User: The target is an antibiotic biosynthesis monooxygenase from Alphaproteobacteria: MILERALITVKPGQAEAFKAAFALARPHIEGSKGCRKVEMRPGIENPEDFLLLVWWDMLEDHTVGFRQSDAFTQWRAILGPLFAAPPAVVHHEEPL

The starting antibody Fv has a heavy chain (HC) and a light chain (LC), each numbered sequentially: VH: QVQLVQSGAEVKKPGASVKVSCRASGYTFTRHITSWVRQAPGQGLEWMGWIKATDGEADYSQKLQGRVTMTTDTSTNTVYMELRTLQSDDTAVYYCARLTFKVVDGNIIIEMDVWGQGTTVTVSS VL: DVVMTQSPLSLPVTLGQPASISCRSSQSVDESLPLNDLNWFQQGPGQSPRRLIYKVSNRDSGVPDRFSGSGSGTDFTLKISRVEAEDVGVYYCMQLKLLRWTFGGGTKVEIK

Backbone model:
């Protein structure tokens, strides 16, 4: 199991819209093959920064499976207009 | 076939509660949000709230906050809407509807694309 | 929540003449924001509501070009350039902001 970590900055003034948009978008990623859990955390120091954490069975479930799916198209269509910049996405192995 | 089927008509007295069911079929219930809307006789539509099928998180209209509760049962693909402390002006047809979105000419359009048949609730003394 | 106020409540119109329906919101609606919307719906007798206009001024698929929407901020208008017999029904404005909907009270259009 691997962890996707995405740092998301939303457009100025759009934090509440992003929370609403995530409610609409969330089922698309949660329903994807190999997705075990999704968390979206608003930033404390800057409420327009968000931390997305996604637990995947395998890296390729995210990077190939989800990224090439209709679910990703829906996810991007809902959330993408609210991004100030491309999300910074990395992956992590199991905890030590 | 995408369908939402609601429970039957109800007659209630003021102060009572009503719980309307909405059973989904023909789509992946856990991937959608279900909205509730009502229409009183001779009046316009009123949005009541929505609920996420995945975790039961809900949001309610300001007018109904505190009187309405929505719940889901994912084992039966059913949404419930309970309205408490009924008054005569709660007499209406109550609809559940599936939320969806589409992209049209670069615009995100959020809509209620499939509606239940409606449940008439009559509140009278 | 945003309150939507429509006028007139009843609009008798001579066939072939223009009609204009007004909708005012208690808060500004900025349809350029991705999840905000201002719609116009038509509900014929015994029928489900049908969307005519989205994002203030865009006609939905299959909607005749005699329907047009305009406005910004808190003031919005639906116009029918030439009313036809099939246009009878109740018209509603609807706003969407932060996944919260509110509807206008409706305008009944009739042929006189």
């Amino acid at each position: 199991m691997i962890l996707e970590r995405a740092l998301i900055t939303v457009k100025p003034g759009q934090a509440e819209a992003f929370k609403a948009a995530f409610a609409l978008a969330r089922p698309h990623i949660e329903g994807s093959k190999g997705c075990r859990k999704v968390e979206m955390r608003p930033g404390i120091e800057n409420p327009e920064d968000f931390l997305l954490l996604v637990w995947w069975d395998m890296l390729e479930d995210h990077t190939v499976g989800f990224r090439q799916s209709d679910a990703f198209t829906q996810w991007r269509a809902i959330l993408g207009p609210l991004f100030a910049a491309p999300p910074a996405v990395v992956h992590h192995e199991e905890p030590l | 076939q995408v369908q939402l089927v609601q429970s039957g008509a109800e007659v209630k007295k003021p102060g009572a509660s009503v719980k309307v069911s909405c059973r989904a079929s023909g789509y992946t219930f856990t991937r959608h949000i279900t909205s509730w809307v009502r229409q009183a006789p001779g009046q316009g539509l009123e949005w009541m709230g929505w609920i996420k099928a995945t975790d039961g998180e809900a949001d309610y209209s300001q007018k109904l906050q505190g009187r309405v509760t929505m719940t889901t049962d994912t084992s039966t693909n059913t949404v419930y809407m309970e309205l408490r402390t009924l008054q005569s002006d709660d007499t209406a047809v109550y609809y559940c509807a599936r939320l969806t979105f589409k992209v049209v000419d670069g615009n995100i359009i959020i809509e209620m694309d499939v509606w239940g048949q409606g449940t008439t609730v009559t509140v009278s003394s | 929540d945003v309150v939507m106020t429509q006028s007139p409540l009843s609009l008798p119109v001579t066939l072939g003449q223009p009609a204009s329906i007004s909708c005012r919101s208690s808060q500004s609606v900025d349809e350029s924001l991705p999840l905000n919307d201002l719609n116009w719906f038509q509900q014929g007798p015994g029928q489900s509501p049908r969307r005519l206009i989205y994002k203030v001024s865009n006609r939905d698929s299959g909607v005749p070009d005699r329907f047009s929407g305009s406005g910004s901020g808190t003031d919005f208008t639906l116009k029918i350039s030439r009313v036809e017999a099939e246009d009878v029904g109740v018209y509603y404005c609807m706003q969407l902001k932060l996944l919260r909907w509110t509807f206008g009270g409706g305008t009944k259009v009739e042929i006189k």

How does it sit on the target?

Advisor: It has no reliable predicted position. All structures and binding outcomes here come from computation, not measurement. This design is the first baseline.

User: Should I expect HC R to G at position 31, with LC L to F at position 33, to boost binding? Neither has known contacts.

Advisor: No, expect a decline. This mutant also lacks a settled pose, so contacts cannot explain it.

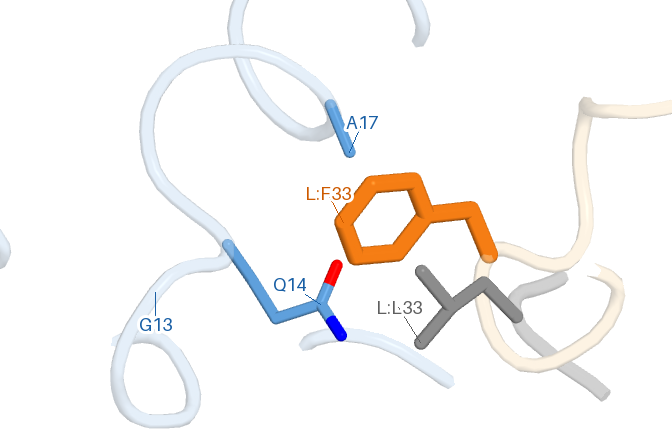
LC L to F at position 33 is shown with target G13, Q14 and A17, with the old side chain gray, the new orange and the target blue. Here and below, any dashes link polar atoms that lie close in one sampled model; the text counts only contacts that most of the models share.

User: How would you characterise the impact of HC D to Y at position 55 and LC L to N at position 98, also without known contacts?

Advisor: The bound state is predicted to be destabilised. Again, there is no dependable interface to interpret.

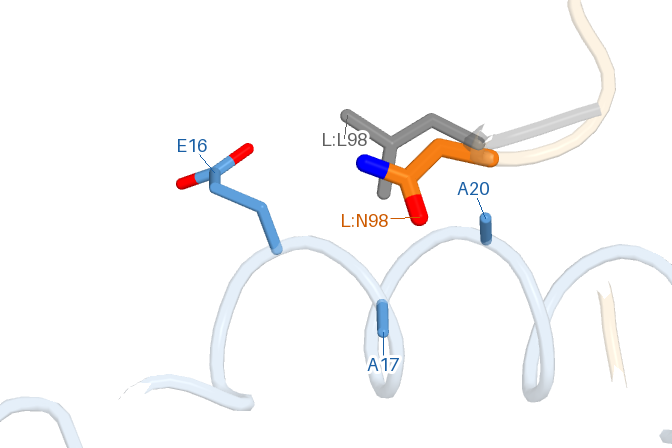
LC L to N at position 98 is shown with target E16, A17 and A20.

User: Assume HC K to Q at position 52, in CDR-H2, where the lysine has no established partner. Is binding predicted to drop?

Advisor: No, it's predicted to rise. A pose emerges, with HC Q52 against target R26. Removing a positive charge near that arginine probably helps. This becomes the baseline.

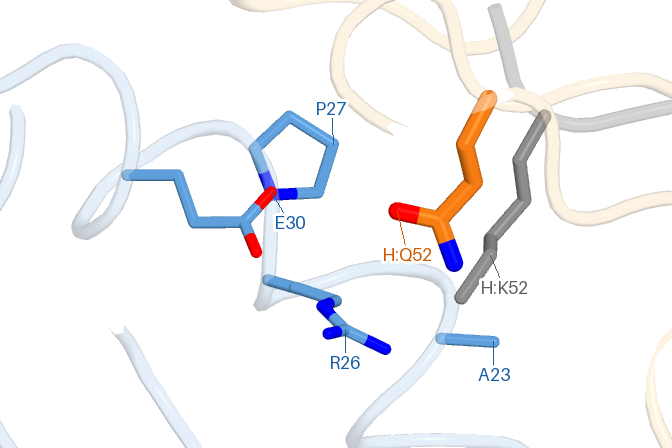
HC K to Q at position 52 is shown with target A23, R26, P27 and E30.

User: HC E57 forms a salt bridge with target R26, and HC F101, in CDR-H3, rests against target H28, Q74 and I78. Is the target predicted to be bound less tightly after HC E to W at position 57 and F to S at position 101?

Advisor: No, about equally tightly in the prediction. HC W57 meets target K19 and A23, and HC S101 meets target L24. The new packing may offset the losses. The baseline stays.

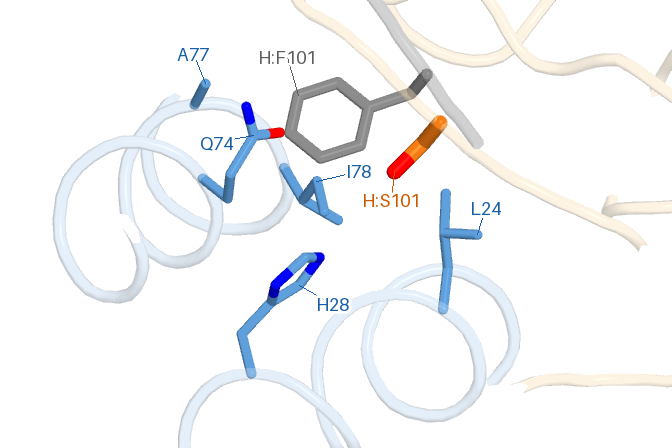
HC F to S at position 101 is shown with target L24, H28, Q74, A77 and I78.

User: Take HC D to Y at position 55, HC F to R at position 101 and LC P to G at position 34. The aspartate pairs with target R26 near the like-charged E30, and the proline lies against target P81 and L82. Is affinity expected to increase?

Advisor: No; a large decrease is expected, and the pose is lost. A charge beside target I78 or a floppier CDR-L1 could be responsible.

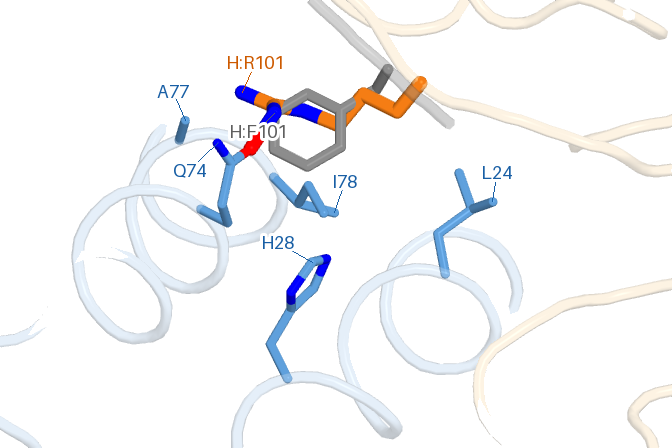
HC F to R at position 101 is shown with target L24, H28, Q74, A77 and I78.

User: What's the predicted binding verdict on HC T to V at position 100 and LC P to V at position 34? Only the proline has steady contacts, with target P81 and L82.

Advisor: Unfavorable: much weaker predicted binding, with no settled pose. Both mutants lacking this proline fare badly, so its rigidity may matter, though neither isolates it.

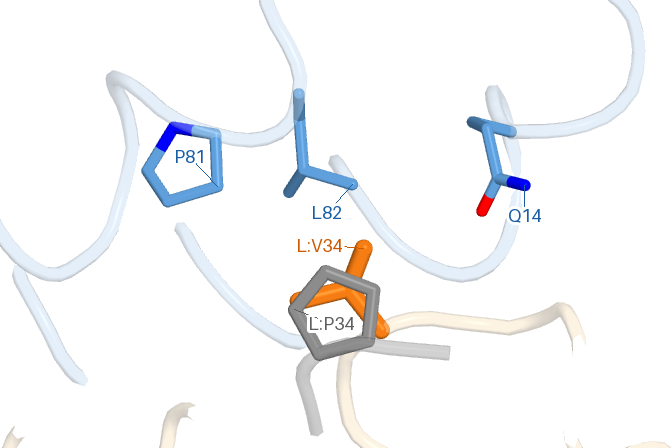
LC P to V at position 34 is shown with target Q14, P81 and L82.

User: LC L35 contacts target A21. Should I expect a boost from L to N at position 35, with HC D to E at position 55, by target R26, and HC F to N at position 101, by target I78?

Advisor: No, expect a steep decline, with no reliable pose. Two hydrophobic contacts turn polar at once, which may be too costly.

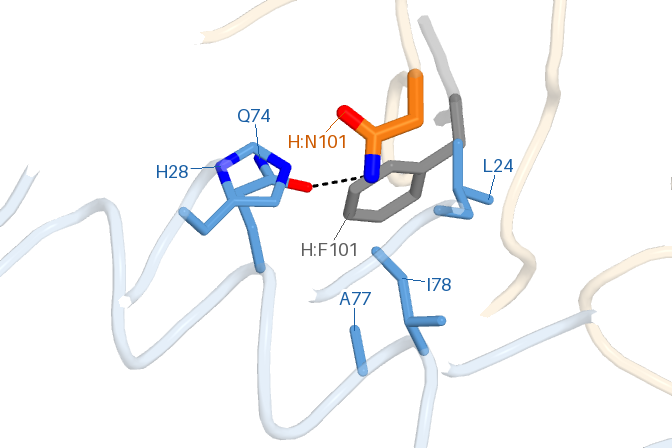
HC F to N at position 101 is shown with target L24, H28, Q74, A77 and I78.

User: At those same HC sites, how do D to S at position 55 and F to Y at position 101 affect the bound state?

Advisor: It is predicted to be stabilised. HC S55 still touches target R26, giving up the salt bridge but removing a negative charge near E30. HC Y101 packs against target L24, Q74 and I78 and hydrogen bonds to H28 and Q74. Tyrosine plausibly suits this partly polar site, though either substitution could drive the gain. Both enter the baseline.

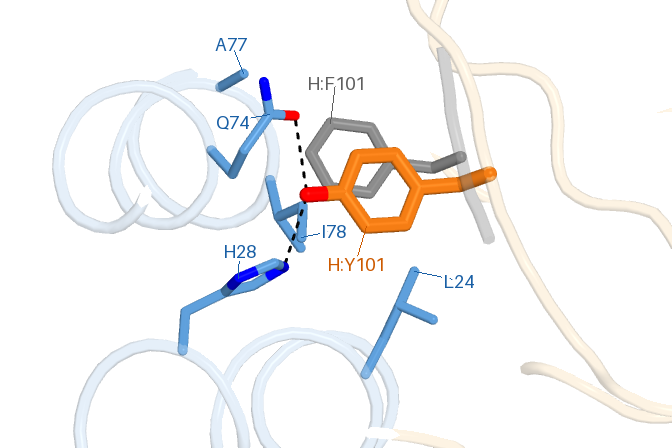
HC F to Y at position 101 is shown with target L24, H28, Q74, A77 and I78.

User: Assume HC H to F at position 32, Y to K at position 101 and I to V at position 108, plus LC L to I at position 99. Besides the tyrosine's contacts, HC I108 touches target I78 and LC L99 touches target A20; HC H32 has no steady partner. Is binding predicted to drop?

Advisor: Yes, it's predicted to drop sharply, and the pose dissolves. Like arginine earlier, lysine may fit poorly beside target L24 and I78, but the other substitutions could contribute.

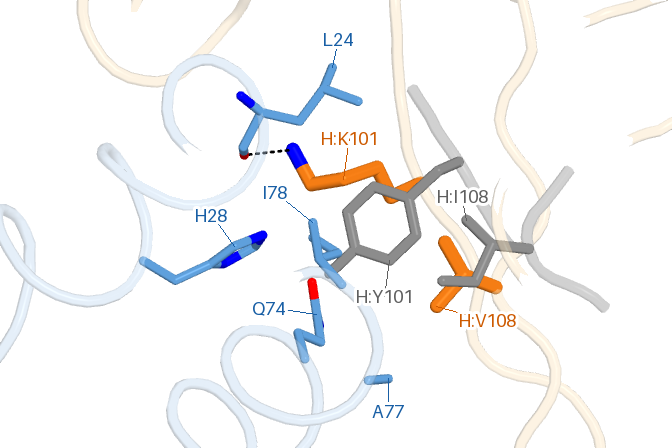
HC Y to K at position 101 and I to V at position 108 are shown with target L24, H28, Q74, A77 and I78.

User: Is the target expected to be bound less tightly after HC T to V at position 30, HC I to R at position 108 and LC L to Q at position 33? The threonine grazes target P27, the isoleucine packs against I78, and the leucine brushes Q14.

Advisor: No, the prediction is about level. HC V30 skims target P27 and G31, HC R108 reaches target P81 and hydrogen bonds to the A77 backbone, and LC Q33 hydrogen bonds to target Q14. HC Y101 trades its hydrogen bonds to target H28 and Q74 for one to the A77 backbone. Gains and losses seem to cancel, and the baseline stays.

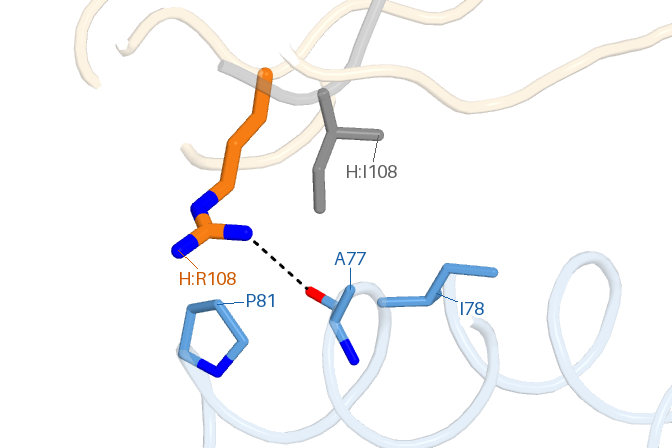
HC I to R at position 108 is shown with target A77, I78 and P81.

User: Are HC T to S at position 54, N to L at position 107 and E to N at position 111 expected to increase affinity? The threonine just reaches target E30; the others have no steady contact.

Advisor: Yes, an increase is expected. HC S54 nestles against target P27 and hydrogen bonds to E30, perhaps fitting closer without the methyl group. The other two still make no steady contact but may reshape CDR-H3: HC V103 gains target A77 and HC I108 gains L24, while HC Y101 loses its bond to Q74. All three carry forward.

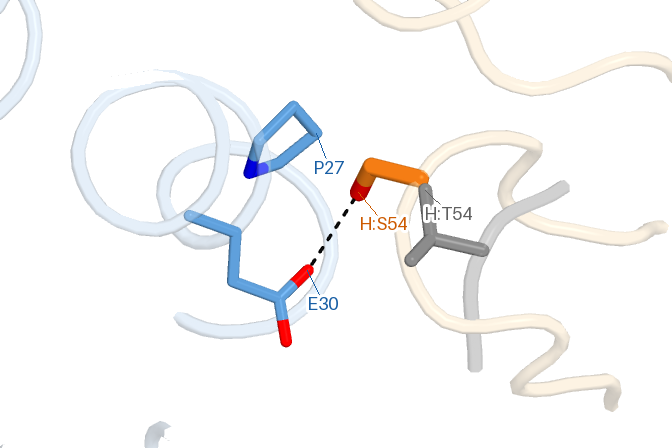
HC T to S at position 54 is shown with target P27 and E30.

User: What's the verdict on HC I to W at position 33, W to F at position 50, Y to S at position 101 and G to W at position 106? In order, they now touch target A23 and L24, A23, H28 and I78, and, faintly, P81.

Advisor: Unfavorable: far weaker predicted binding, without a dependable pose. An earlier mutant tolerates serine at HC 101, so crowding by the new tryptophans is a reasonable suspect.

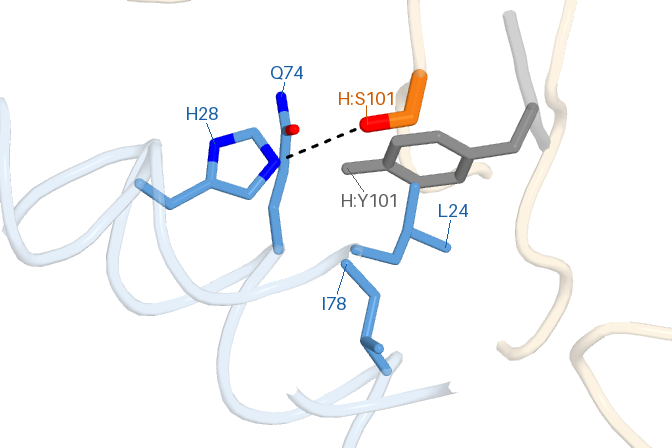
HC Y to S at position 101 is shown with target L24, H28, Q74 and I78.

User: LC L98 lies against target E16 and A17, and LC L99 against A20 and L24. Should I expect a boost from L to G at position 98 and L to P at position 99, with HC Y to L at position 101 and HC G to K at position 106?

Advisor: No, expect a severe decline and no settled pose. Removing both leucines probably strips CDR-L3 of its packing on the helix, and HC L101 cannot keep the hydrogen bond to target H28.

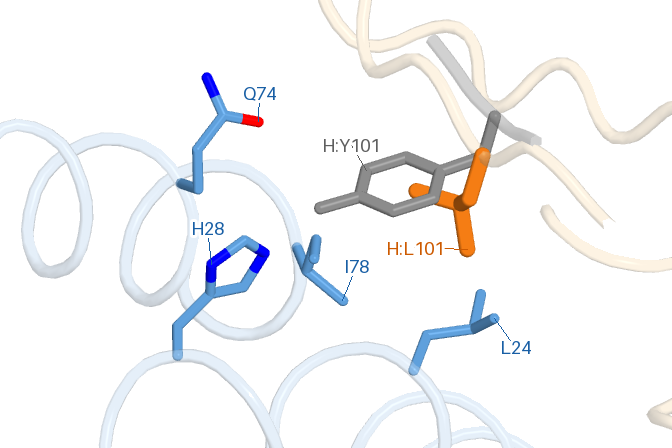
HC Y to L at position 101, laid onto the earlier design's pose, is shown with target L24, H28, Q74 and I78.

User: HC R31 only skims target P27, and HC G106 skims P81. How do R to L at position 31 and G to N at position 106 affect the bound state?

Advisor: It is predicted to be stabilised. HC L31 and N106 each pack against the neighbouring target proline. Covering those nonpolar rings likely outweighs the contacts HC I108 and I110 lose with target L24. This is the new baseline.

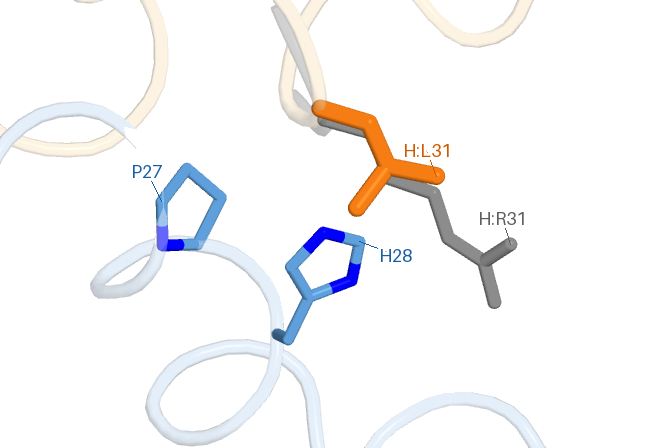
HC R to L at position 31 is shown with target P27 and H28.

User: Assume HC T to S at position 30, S to A at position 55 and I to W at position 108, plus LC L to N at position 35. In order, they touch target P27 lightly, R26, I78, and both A20 and A21. Is binding predicted to drop?

Advisor: Yes, it's predicted to drop a long way. HC S30 and A55 keep their partners, HC W108 spreads over target A20, A21, L24 and I78, and LC N35 shifts to target A17. The tryptophan may displace the LC loop, or asparagine may cover the alanines poorly; both mutants carrying LC N35 fare badly.

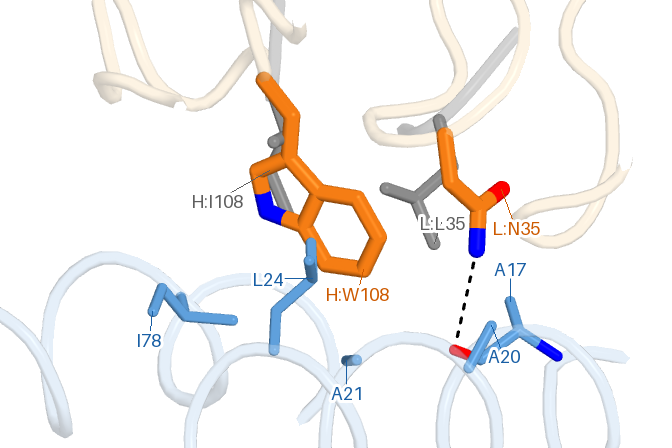
HC I to W at position 108 and LC L to N at position 35 are shown with target A17, A20, A21, L24 and I78.

User: Is the target predicted to be bound less tightly after HC I to L at position 33, Q to A at position 52, T to S at position 100 and I to V at position 110? HC I33 touches target A23, and HC Q52 hydrogen bonds to the A23 backbone and meets P27. HC T100 has no steady partner, and HC I110 grazes target L24.

Advisor: No, more tightly, by prediction. HC L33, S100 and V110 behave much like their predecessors, HC A52 loses steady contact, and HC L31 gains target H28. The contacts explain little, though smaller side chains may let the loops settle closer. All four are kept.

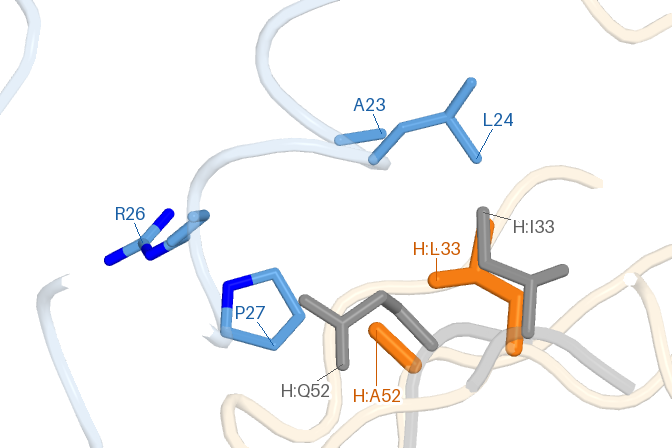
HC I to L at position 33 and Q to A at position 52 are shown with target A23, L24, R26 and P27.

User: Which design is best overall?

Advisor: That last mutant, with a confident modelled interface and far better predicted binding than the start: VH: QVQLVQSGAEVKKPGASVKVSCRASGYTFTLHLTSWVRQAPGQGLEWMGWIAASSGEADYSQKLQGRVTMTTDTSTNTVYMELRTLQSDDTAVYYCARLSYKVVDNLIIVNMDVWGQGTTVTVSS VL: DVVMTQSPLSLPVTLGQPASISCRSSQSVDESLPLNDLNWFQQGPGQSPRRLIYKVSNRDSGVPDRFSGSGSGTDFTLKISRVEAEDVGVYYCMQLKLLRWTFGGGTKVEIK

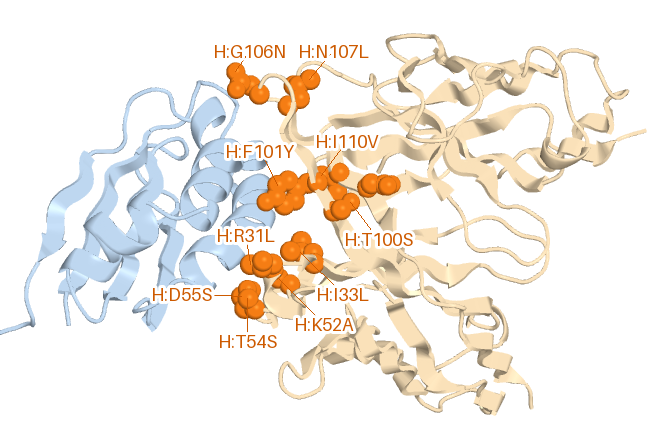
The final complex is shown with the target pale blue, the binder pale orange and the side chains that differ from the start as orange spheres.

User: What does this target want from a binder?

Advisor: The predictions favor mostly hydrophobic coverage of its helices. LC L35, L98 and L99 cover target E16, A17, A20, A21 and L24. HC L33 and W50 cover target A23, and HC L31 covers P27 and H28.

In CDR-H3, they favor tyrosine at HC 101, packing against target L24 and I78 and hydrogen bonding to H28 and Q74. HC V103, I108 and N106 meet target A77, I78 and P81, respectively. Near target R26 and E30, small uncharged residues do well: HC A52, S54 and S55, with S54 hydrogen bonding to E30.

They disfavor lysine at HC 52, the only isolated effect. More tentatively, avoid positive charge at HC 101, tryptophan at HC 33, 106 or 108, and replacing LC P34 or the contacting LC leucines.